The target was the outer membrane protein assembly factor BamE from Ignavibacteria.

Target sequence: MKVFFIAVLFLSVSLSAQNKITKQEYDSQYDSLLKAKETLLSQKEELKKEINLLEDKKEELEQKLQDCLPSFFIKKYGREIGNRIAAGRVWTGMTEEMLLDSYGKPDKVNRNKEKWGTFAQYYYGKIIFFFRDGKLIEWEEKK

Starting nanobody (VHH), numbered sequentially along its chain: DVQLQASGGGSVQAGGSLRLSCVASQNLYRNYILGWYRQVPGSQRERVALIWKRMIALAGSVEGRFTISRDNAKNSIYLQMNNLKPEDSAVYYCRATRNEEYWGQGTQVTVSS

In silico complex, binder last:
Amino acid sequence: MKVFFIAVLFLSVSLSAQNKITKQEYDSQYDSLLKAKETLLSQKEELKKEINLLEDKKEELEQKLQDCLPSFFIKKYGREIGNRIAAGRVWTGMTEEMLLDSYGKPDKVNRNKEKWGTFAQYYYGKIIFFFRDGKLIEWEEKK
Amino acid sequence: DVQLQASGGGSVQAGGSLRLSCVASQNLYRNYILGWYRQVPGSQRERVALIWKRMIALAGSVEGRFTISRDNAKNSIYLQMNNLKPEDSAVYYCRATRNEEYWGQGTQVTVSS
């Protein structure tokens, strides 16, 4: 009984509020919401542009930093492998350390230890690197 | 919406070289995955080269012969193809993707023995 009366009163108040809205008020509220939507969509597009420009600049600076260290990688890994790392190359058999030296910290790493080997997956954005026993065996683009 | 225009294909003798160009209608940020693919009639497209940020991956069959590069100031990516072989004959497509995928119209490469 009390719960039913509360529900009926709540419903009556809601219906009264709807009946008080004139066509002019509805049209005004609708127009205001459309303008707000257009503004938010415009702000969203501007933020997307800013994010893209900042990401591009970050990647450019990271590339320039890596271009300054080719002799370091040559000393660490020798001329052939060092040059591959300095150039950003990916190849079957590269080590996990070589991947980290080339691309830095991954977004995520999964590891599985099985009887037939130790496996790792390194996530860099949409690219996944697949390792077996510390050696790269393949990579793929998600989706 | 990004539009890609591929060019630079043609006919060449085995051992020759070609340079493919792909020009985008707008800025190709470094976080785009850019690449070249090729297709022989009756087969699926195969990846030839990929560049993403500083990462460069080449198909094993073109390793040491092909080079991929980008020029962000010109909104362009390139495929330098050296020591061409008859099996490299195909239609070559450039590709760019970040959230959506964009393809060039293709350019024919024909290598005669």
């Amino acid at each position: 009984m009390k719960v039913f009366f509360i529900a009926v009163l709540f419903l009556s108040v809601s219906l009264s509020a709807q009946n008080k809205i004139t066509k002019q008020e509805y049209d005004s509220q609708y127009d205001s919401l459309l303008k707000a939507k257009e503004t938010l969509l415009s702000q969203k597009e501007e933020l997307k542009k800013e994010i893209n420009l900042l990401e591009d600049k970050k990647e450019e600076l990271e590339q320039k930093l890596q271009d300054c260290l080719p002799s370091f990688f040559i000393k660490k890994y020798g001329r052939e492998i060092g040059n591959r790392i300095a150039a950003g190359r990916v190849w079957t058999g590269m080590t996990e350390e070589m991947l980290l030296d080339s691309y830095g910290k991954p977004d995520k790493v999964n590891r599985n230890k099985e009887k037939w080997g130790t496996f790792a997956q390194y996530y860099y954005g949409k690219i996944i690197f697949f390792f077996r026993d510390g050696k790269l065996i393949e990579w793929e683009e998600k989706k | 919406d990004v539009q890609l225009q591929a060019s630079g294909g043609g006919s060449v003798q085995a051992g020759g070289s070609l340079r493919l160009s792909c020009v985008a209608s707008q800025n190709l940020y470094r976080n785009y995955i850019l690449g070249w693919y090729r297709q022989v009639p009756g087969s699926q497209r195969e990846r030839v080269a990929l560049i993403w940020k500083r990462m460069i991956a080449l198909a094993g069959s073109v390793e040491g012969r092909f080079t991929i590069s980008r020029d962000n100031a010109k909104n362009s990516i390139y495929l330098q193809m050296n020591n061409l072989k008859p099996e490299d004959s195909a239609v070559y497509y450039c590709r760019a993707t970040r959230n959506e995928e964009y393809w060039g119209q293709g350019t024919q490469v024909t290598v005669s023995s």

All structures and binding effects described here were inferred by computation, and none was observed experimentally.

The first step changed the binder's Ile33 to Val, Ala57 to Leu and Asn99 to Asp. Ile33 had rested against target Lys126 and Glu141, Ala57 had touched Trp139, and Asn99 had grazed Lys126. The variant was predicted to bind better and became the parent sequence, the best design so far and the basis for further mutations. Val33 kept the same partners and Asp99 had no stable contact, while Leu57 reached target Val90, Ile127, Phe129 and Trp139. Filling this hydrophobic patch was the likeliest benefit, although the mutations were not tested separately.

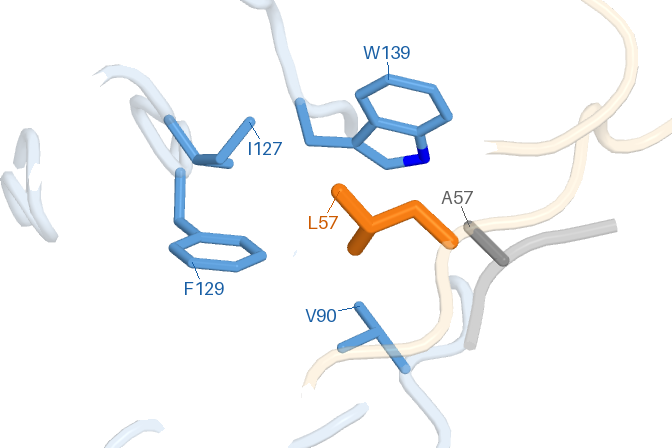
Ala57 to Leu beside target Val90, Ile127, Phe129 and Trp139, with the old side chain gray, the new one orange and the target blue. Here and below, any dashes link polar atoms that lie close in one sampled model; the text counts only contacts that most of the models share.

Next, binder Ile56 went to Phe, Leu57 to Pro and Arg95 to Lys. The Ile56 backbone had hydrogen-bonded to target Gly88 and Val90, Leu57 had filled the hydrophobic patch, and Arg95 had formed a salt bridge with Glu141. By the model, this variant was far less likely to bind, and the parent sequence stayed. No reliable placement emerged. Proline may have distorted the backbone pairing next to it, but any of the mutations could have contributed.

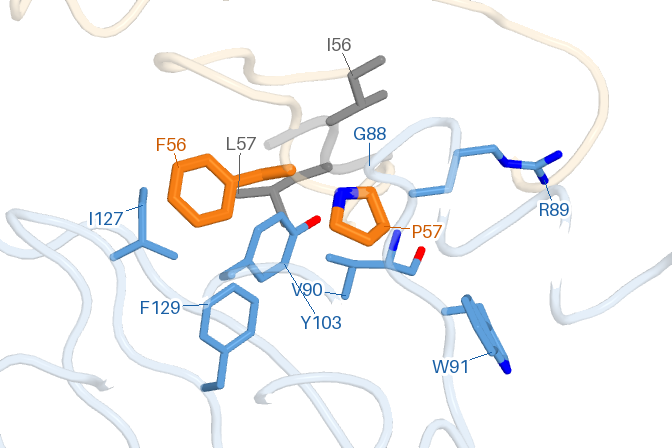
Ile56 to Phe and Leu57 to Pro, laid onto the earlier pose near target Gly88, Val90 and Phe129.

The third step changed binder Leu28, which had no lasting target contact, to Asn, and Lys53, salt-bridged to target Glu59, to Pro. Predicted binding was much worse, and both were discarded. The model could not settle on a complex, possibly because proline removed a charge and constrained the CDR2 loop.

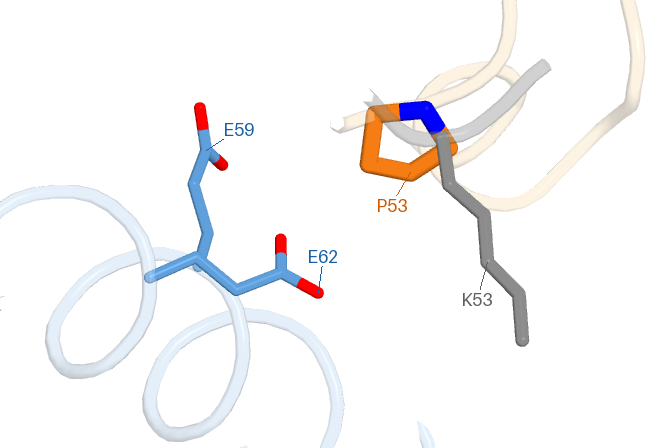
Lys53 to Pro near target Glu59 and Glu62.

Binder Arg54 to Gln was then paired with Met55 to Ala. Arg54 had hydrogen-bonded to target Gln63, Gln66 and Ser102 and to the backbone of Ile85, Ala86 and Ser102. Met55 had lain against Tyr103, Tyr124 and Phe129. The modelled interface deteriorated, so the pair was dropped. The binder shifted, leaving Gln54 against target Gly88 and Ala55 against Val90 and Trp139. The shorter side chains apparently could not hold the original arrangement.

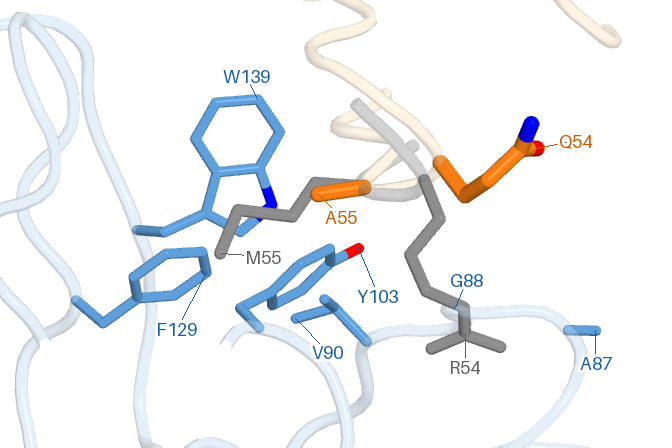
Arg54 to Gln and Met55 to Ala near target Gly88, Val90 and Trp139, with the old binder laid onto the new pose.

In the fifth step, binder Leu50, which touched target Trp139 and Glu141, became Ile, and Arg98, whose backbone bonded to Lys126, became Tyr. The variant was predicted to bind worse and was set aside. Tyr98 kept its backbone bond and added a hydrogen bond to target Asn52. However, Ile50 lost Glu141, and binder Arg54 lost bonds to target Ile85, Ala86 and Ser102, which may have outweighed the gain.

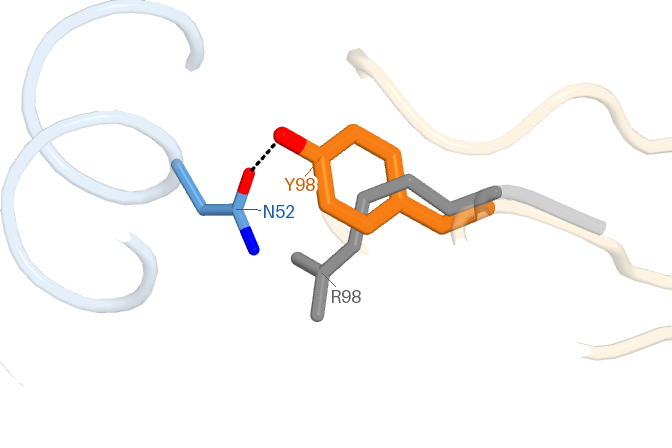
Arg98 to Tyr beside target Asn52.

Binder Ile56, paired through its backbone with target Gly88 and Val90, was next changed to Leu alone. The modelled interface improved, and this became the parent sequence. Leu56 preserved the pairing and also leaned against target Arg89, while binder Trp52 gained a hydrogen bond to the Tyr124 backbone. Moving the side-chain branch away from the backbone probably eased the fit against this target loop.

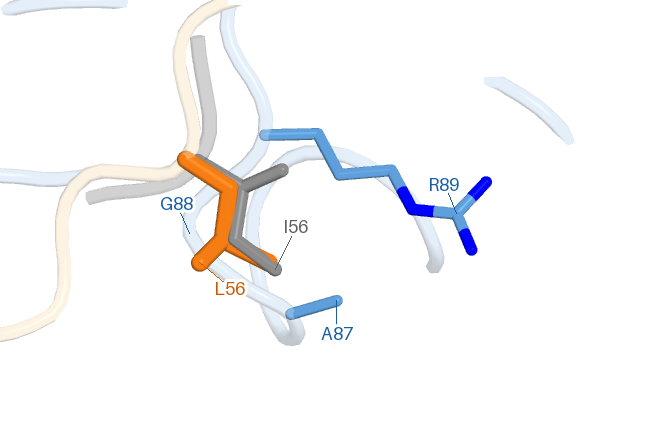
Ile56 to Leu beside target Ala87, Gly88 and Arg89.

The seventh step changed binder Arg54 to Tyr and Arg98 to Gln. Arg54 had bonded to target Gln63, Ile85, Ala86 and Ser102, and Arg98 to Asn52. The model rated this variant less likely to bind, and it was not kept. Gln98 retained the Asn52 bond, but Tyr54 turned toward the target helix at Glu59, Glu60 and Gln63. A single hydroxyl presumably could not replace arginine's several hydrogen-bond donors.

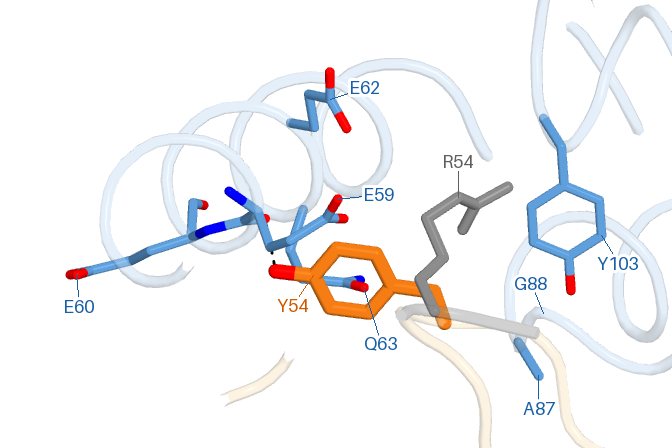
Arg54 to Tyr among target Glu59, Glu60, Gln63 and Tyr103.

Binder Leu50, lying against target Trp139 and Glu141, was then replaced by Phe. Binding was predicted to be worse, so leucine stayed. Phe50 touched the same residues, but binder Tyr37 lost a hydrogen bond to target Glu141, and Arg54 lost those to Ile85 and Ala86. The larger ring may have nudged the binder out of position.

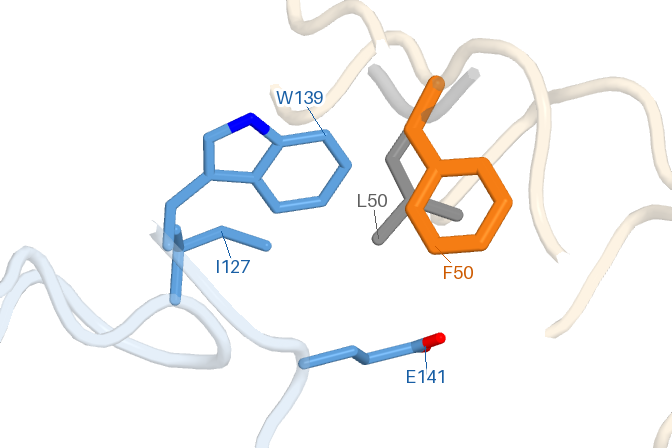
Leu50 to Phe beside target Ile127, Trp139 and Glu141.

The ninth step combined binder Tyr29 to Val with Leu58 to Gly. Tyr29 had covered target Asn52, Leu53 and Asp56, and the Leu58 backbone had bonded to Trp139. The modelled interface deteriorated, and neither mutation was retained. Gly58 kept its bond, whereas Val29 had no stable contact and its CDR1 neighbors lost hydrogen bonds to the target helix. Either that loosening or greater flexibility at position 58 could have been responsible.

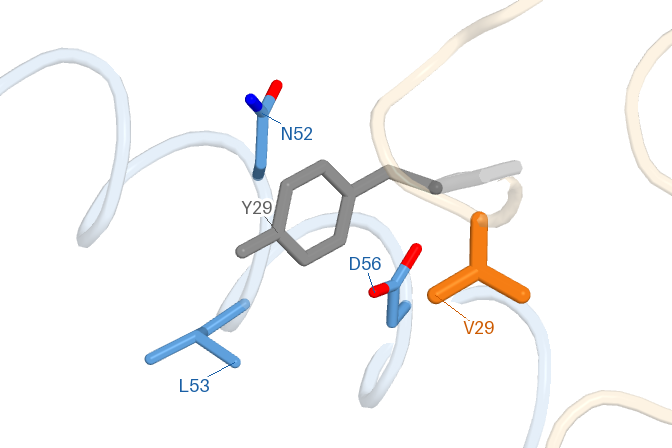
Tyr29 to Val near target Asn52, Leu53 and Asp56.

Binder Arg30 to Tyr, Leu50 to Phe and Leu57 to Val followed. Arg30 had formed a salt bridge with target Asp56, Leu50 had touched Trp139 and Glu141, and Leu57 had occupied the hydrophobic patch. This combination was predicted to bind far worse and was rejected. No dependable complex was obtained. Phe50 had already been unfavorable alone, and losing a charge and shortening residue 57 plausibly added to the cost.

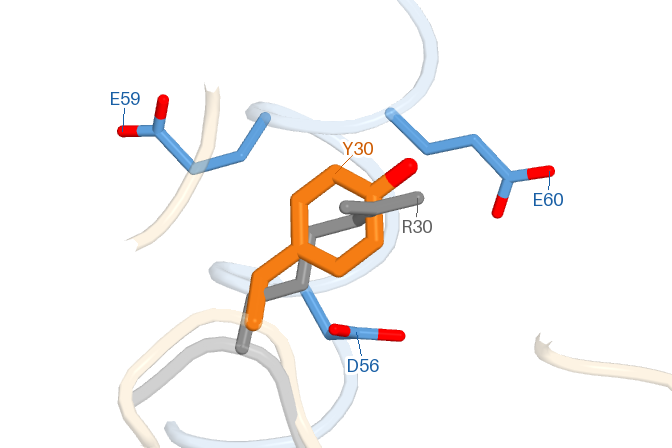
Arg30 to Tyr near target Asp56, Glu59 and Glu60.

The eleventh step changed binder Leu50 to Ile, Arg54 to Lys and Leu56 to Met. These had engaged, respectively, target Trp139 and Glu141, the site around Ile85 and Ser102, and Gly88 through Val90. By the model, binding became much less likely, leaving the parent sequence in place. Ile50 lost Glu141, Lys54 bonded to Gln66 and Ser102 but missed Ile85 and Ala86, and Met56 lost the backbone pairing. These chemically conservative mutations seemed to weaken several anchors at once.

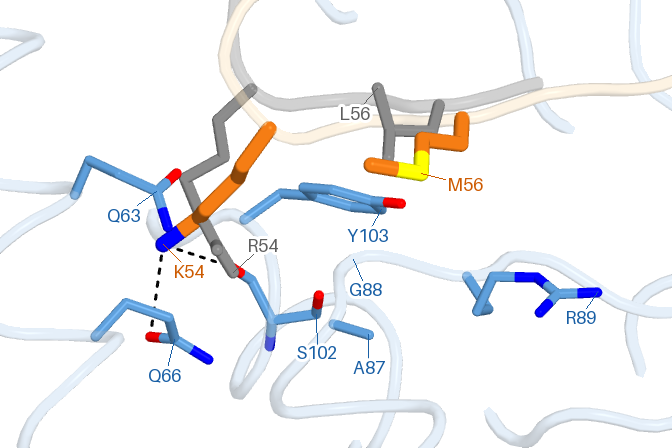
Arg54 to Lys and Leu56 to Met near target Gln66, Gly88, Arg89 and Ser102.

Binder Tyr29 then went to Pro, Leu50 to Asn and Thr97 to Leu. Tyr29 had lain along target Asn52, Leu53 and Asp56, Leu50 had met Trp139 and Glu141, and Thr97 had brushed Glu141. The modelled interface deteriorated sharply, and the variant was discarded. Pro29 kept only Asn52, Leu97 reached Lys143, and Asn50 lost Trp139. A small polar residue was probably a poor partner for that tryptophan, though its effect was not isolated.

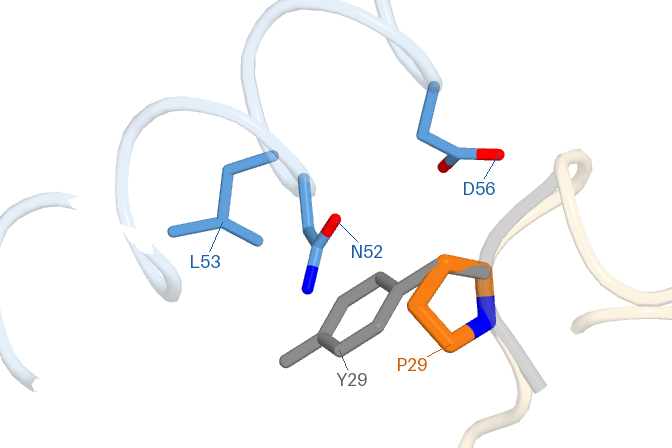
Tyr29 to Pro near target Asn52, Leu53 and Asp56.

In the thirteenth step, binder Tyr29, on the same target helix, became Gly, and Trp52 became Tyr. Trp52 had bonded to the target Tyr124 backbone and rested on Lys126 and Ile127. The variant was predicted to bind better and was adopted as the parent sequence. Gly29 scarcely reached target Asp56. Tyr52 lay along Gly125, Lys126 and Ile127 and bonded to the Lys126 backbone, as binder Arg98 did once again. The smaller ring may have suited this turn better, though Gly29 could also have helped. Tyr29 was evidently dispensable in this setting.

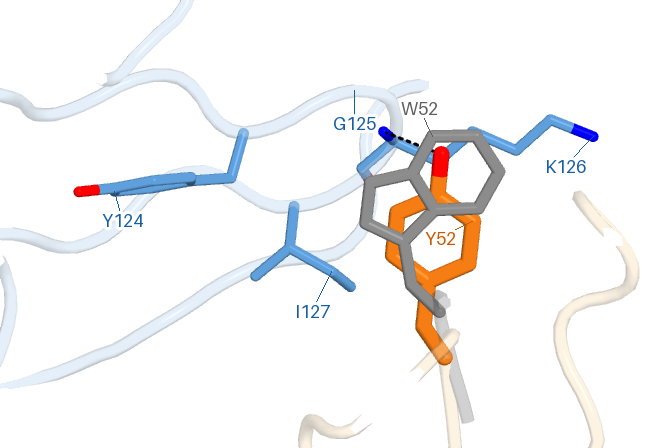
Trp52 to Tyr beside target Tyr124, Gly125, Lys126 and Ile127.

The next step changed binder Leu50 to Phe, Tyr52 to Val and Leu57 to Lys. Their partners had been, respectively, target Trp139 and Glu141, the Lys126 turn, and the hydrophobic patch. The model found this variant far less likely to bind, and it was dropped. It had no credible placement. Burying a charge at 57 and removing the ring at 52 were both plausible causes, alongside the unfavorable Phe50.

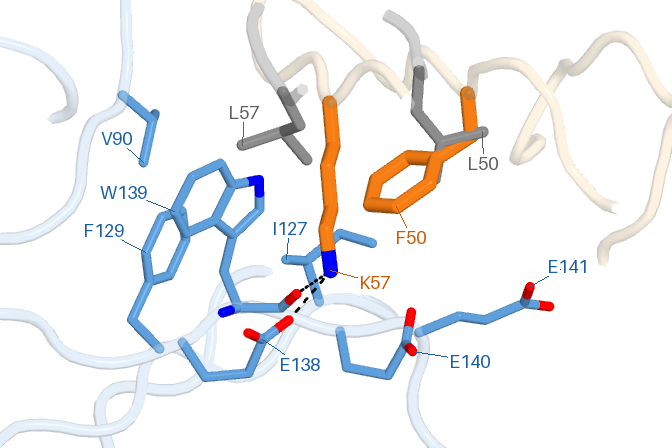
Leu57 to Lys and Leu50 to Phe near target Val90, Phe129, Trp139 and Glu141.

Binder Met55, nestled among target Tyr103, Tyr124, Ile127 and Phe129, was changed to Leu alone. Predicted binding was far worse, so methionine remained. Leu55 reached only Tyr103 and Phe129, and neighboring Leu56 lost its packing against target Gly88 and Arg89. The pocket appeared to need methionine's longer, flexible, unbranched chain.

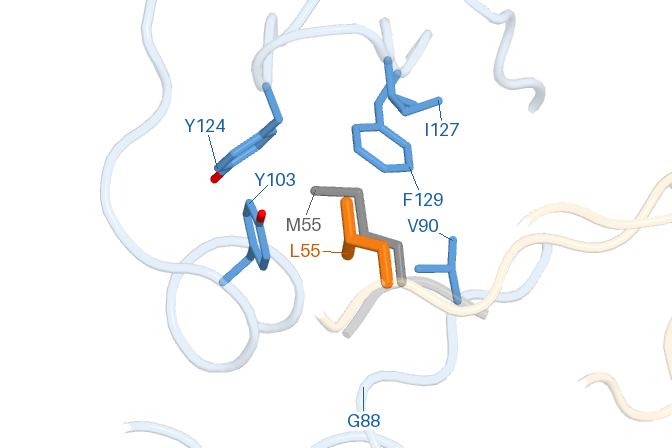
Met55 to Leu among target Tyr103, Tyr124, Ile127 and Phe129.

The sixteenth step replaced binder Tyr52, which lined target Gly125 through Ile127, with Thr. The modelled interface deteriorated greatly, and Tyr52 was kept. Thr52 made only glancing contact with Ile127, and binder Met55 lost that residue too. Threonine offered a hydroxyl but probably lacked the reach and surface of an aromatic ring.

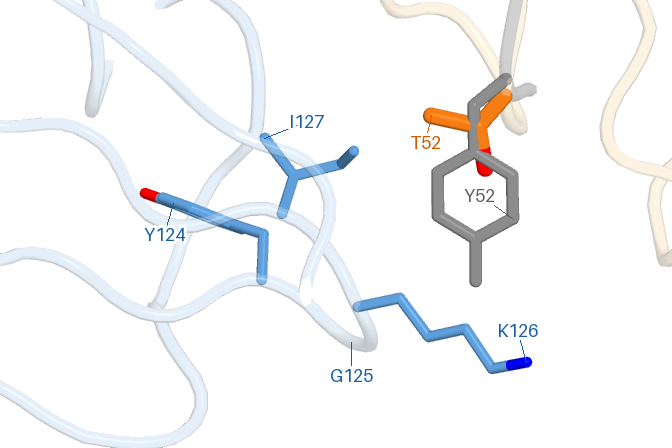
Tyr52 to Thr near target Gly125, Lys126 and Ile127.

Binder Arg54 to Ser was then combined with Leu56 to Gly. Arg54 had bonded to target Ile85, Ala86 and Ser102, and Leu56 had held Gly88 and Arg89. The variant was predicted to bind much worse and was not carried forward. Ser54 merely brushed Tyr103, and Gly56 lost the backbone bond to Gly88, suggesting that both were too small to secure this site.

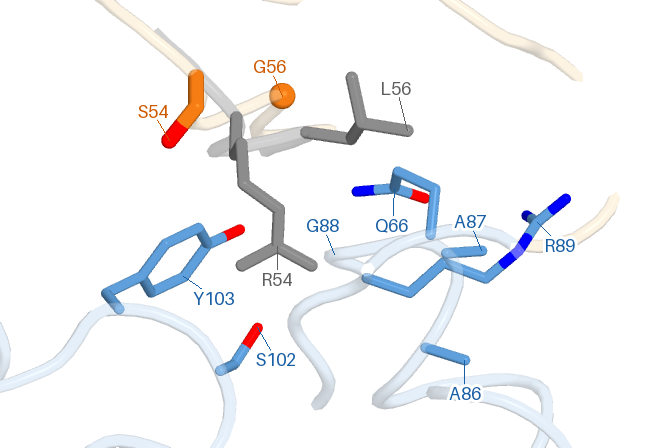
Arg54 to Ser and Leu56 to Gly near target Ala86, Gly88, Arg89 and Ser102.

In the eighteenth step, binder Arg54, with those same bonds and a contact to target Gln66, was changed to Gln alone. By the model, the variant was less likely to bind, and the parent sequence stood. Gln54 rested against target Tyr103 without any of the hydrogen bonds, which supported a role for arginine's length and guanidinium group.

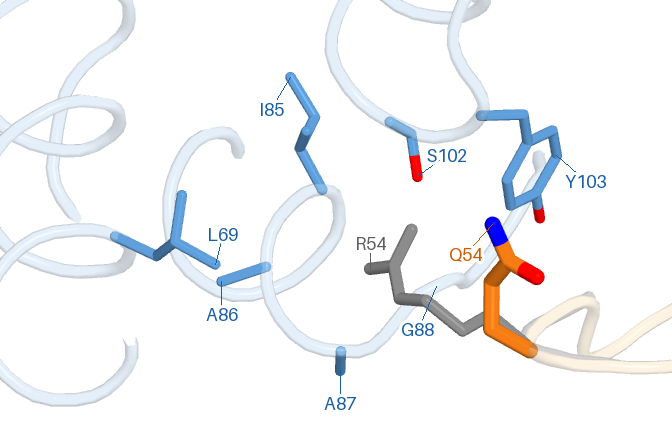
Arg54 to Gln near target Ile85, Ala86, Ser102 and Tyr103.

The best design came from the thirteenth step and carried Tyr29 to Gly, Ile33 to Val, Trp52 to Tyr, Ile56 to Leu, Ala57 to Leu and Asn99 to Asp. It was predicted to bind far better than the starting nanobody, with a confidently modelled interface.

Final sequence: DVQLQASGGGSVQAGGSLRLSCVASQNLGRNYVLGWYRQVPGSQRERVALIYKRMLLLAGSVEGRFTISRDNAKNSIYLQMNNLKPEDSAVYYCRATRDEEYWGQGTQVTVSS

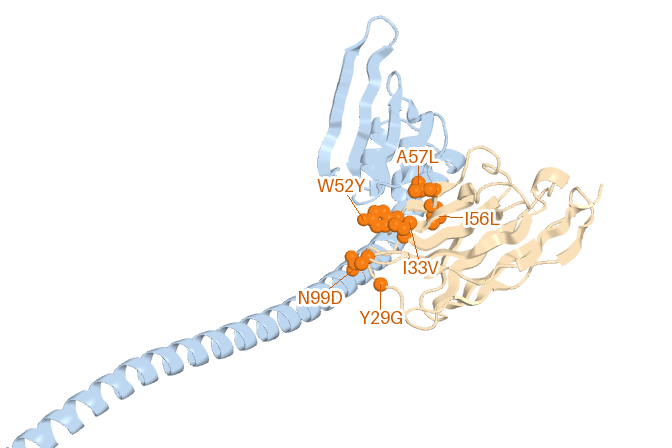
The final complex, with the target pale blue, the binder pale orange and side chains that differ from the start as orange spheres.

Overall, the predictions favored an interface carried by the binder's CDR2. They preferred Leu50 against target Trp139, an aromatic residue such as Tyr52 along Gly125 through Ile127, and Arg54 donating hydrogen bonds to Ile85, Ala86 and Ser102. Flexible Met55 suited the target's aromatic pocket, Leu56 the loop at Gly88 and Arg89, and Leu57 the patch of Val90, Ile127, Phe129 and Trp139. Around this core, binder Leu58 and Arg98 bonded through their backbones to target Trp139 and Lys126, while the binder's Asn31, Glu63 and Arg95 met target Glu55, Thr92 and Glu141, respectively. The model disfavored a larger ring at binder position 50, a small residue at 52, and branched leucine at 55. Every variant that replaced Arg54, or put proline or a buried charge into CDR2, was also predicted to bind worse, although most of these carried other mutations too.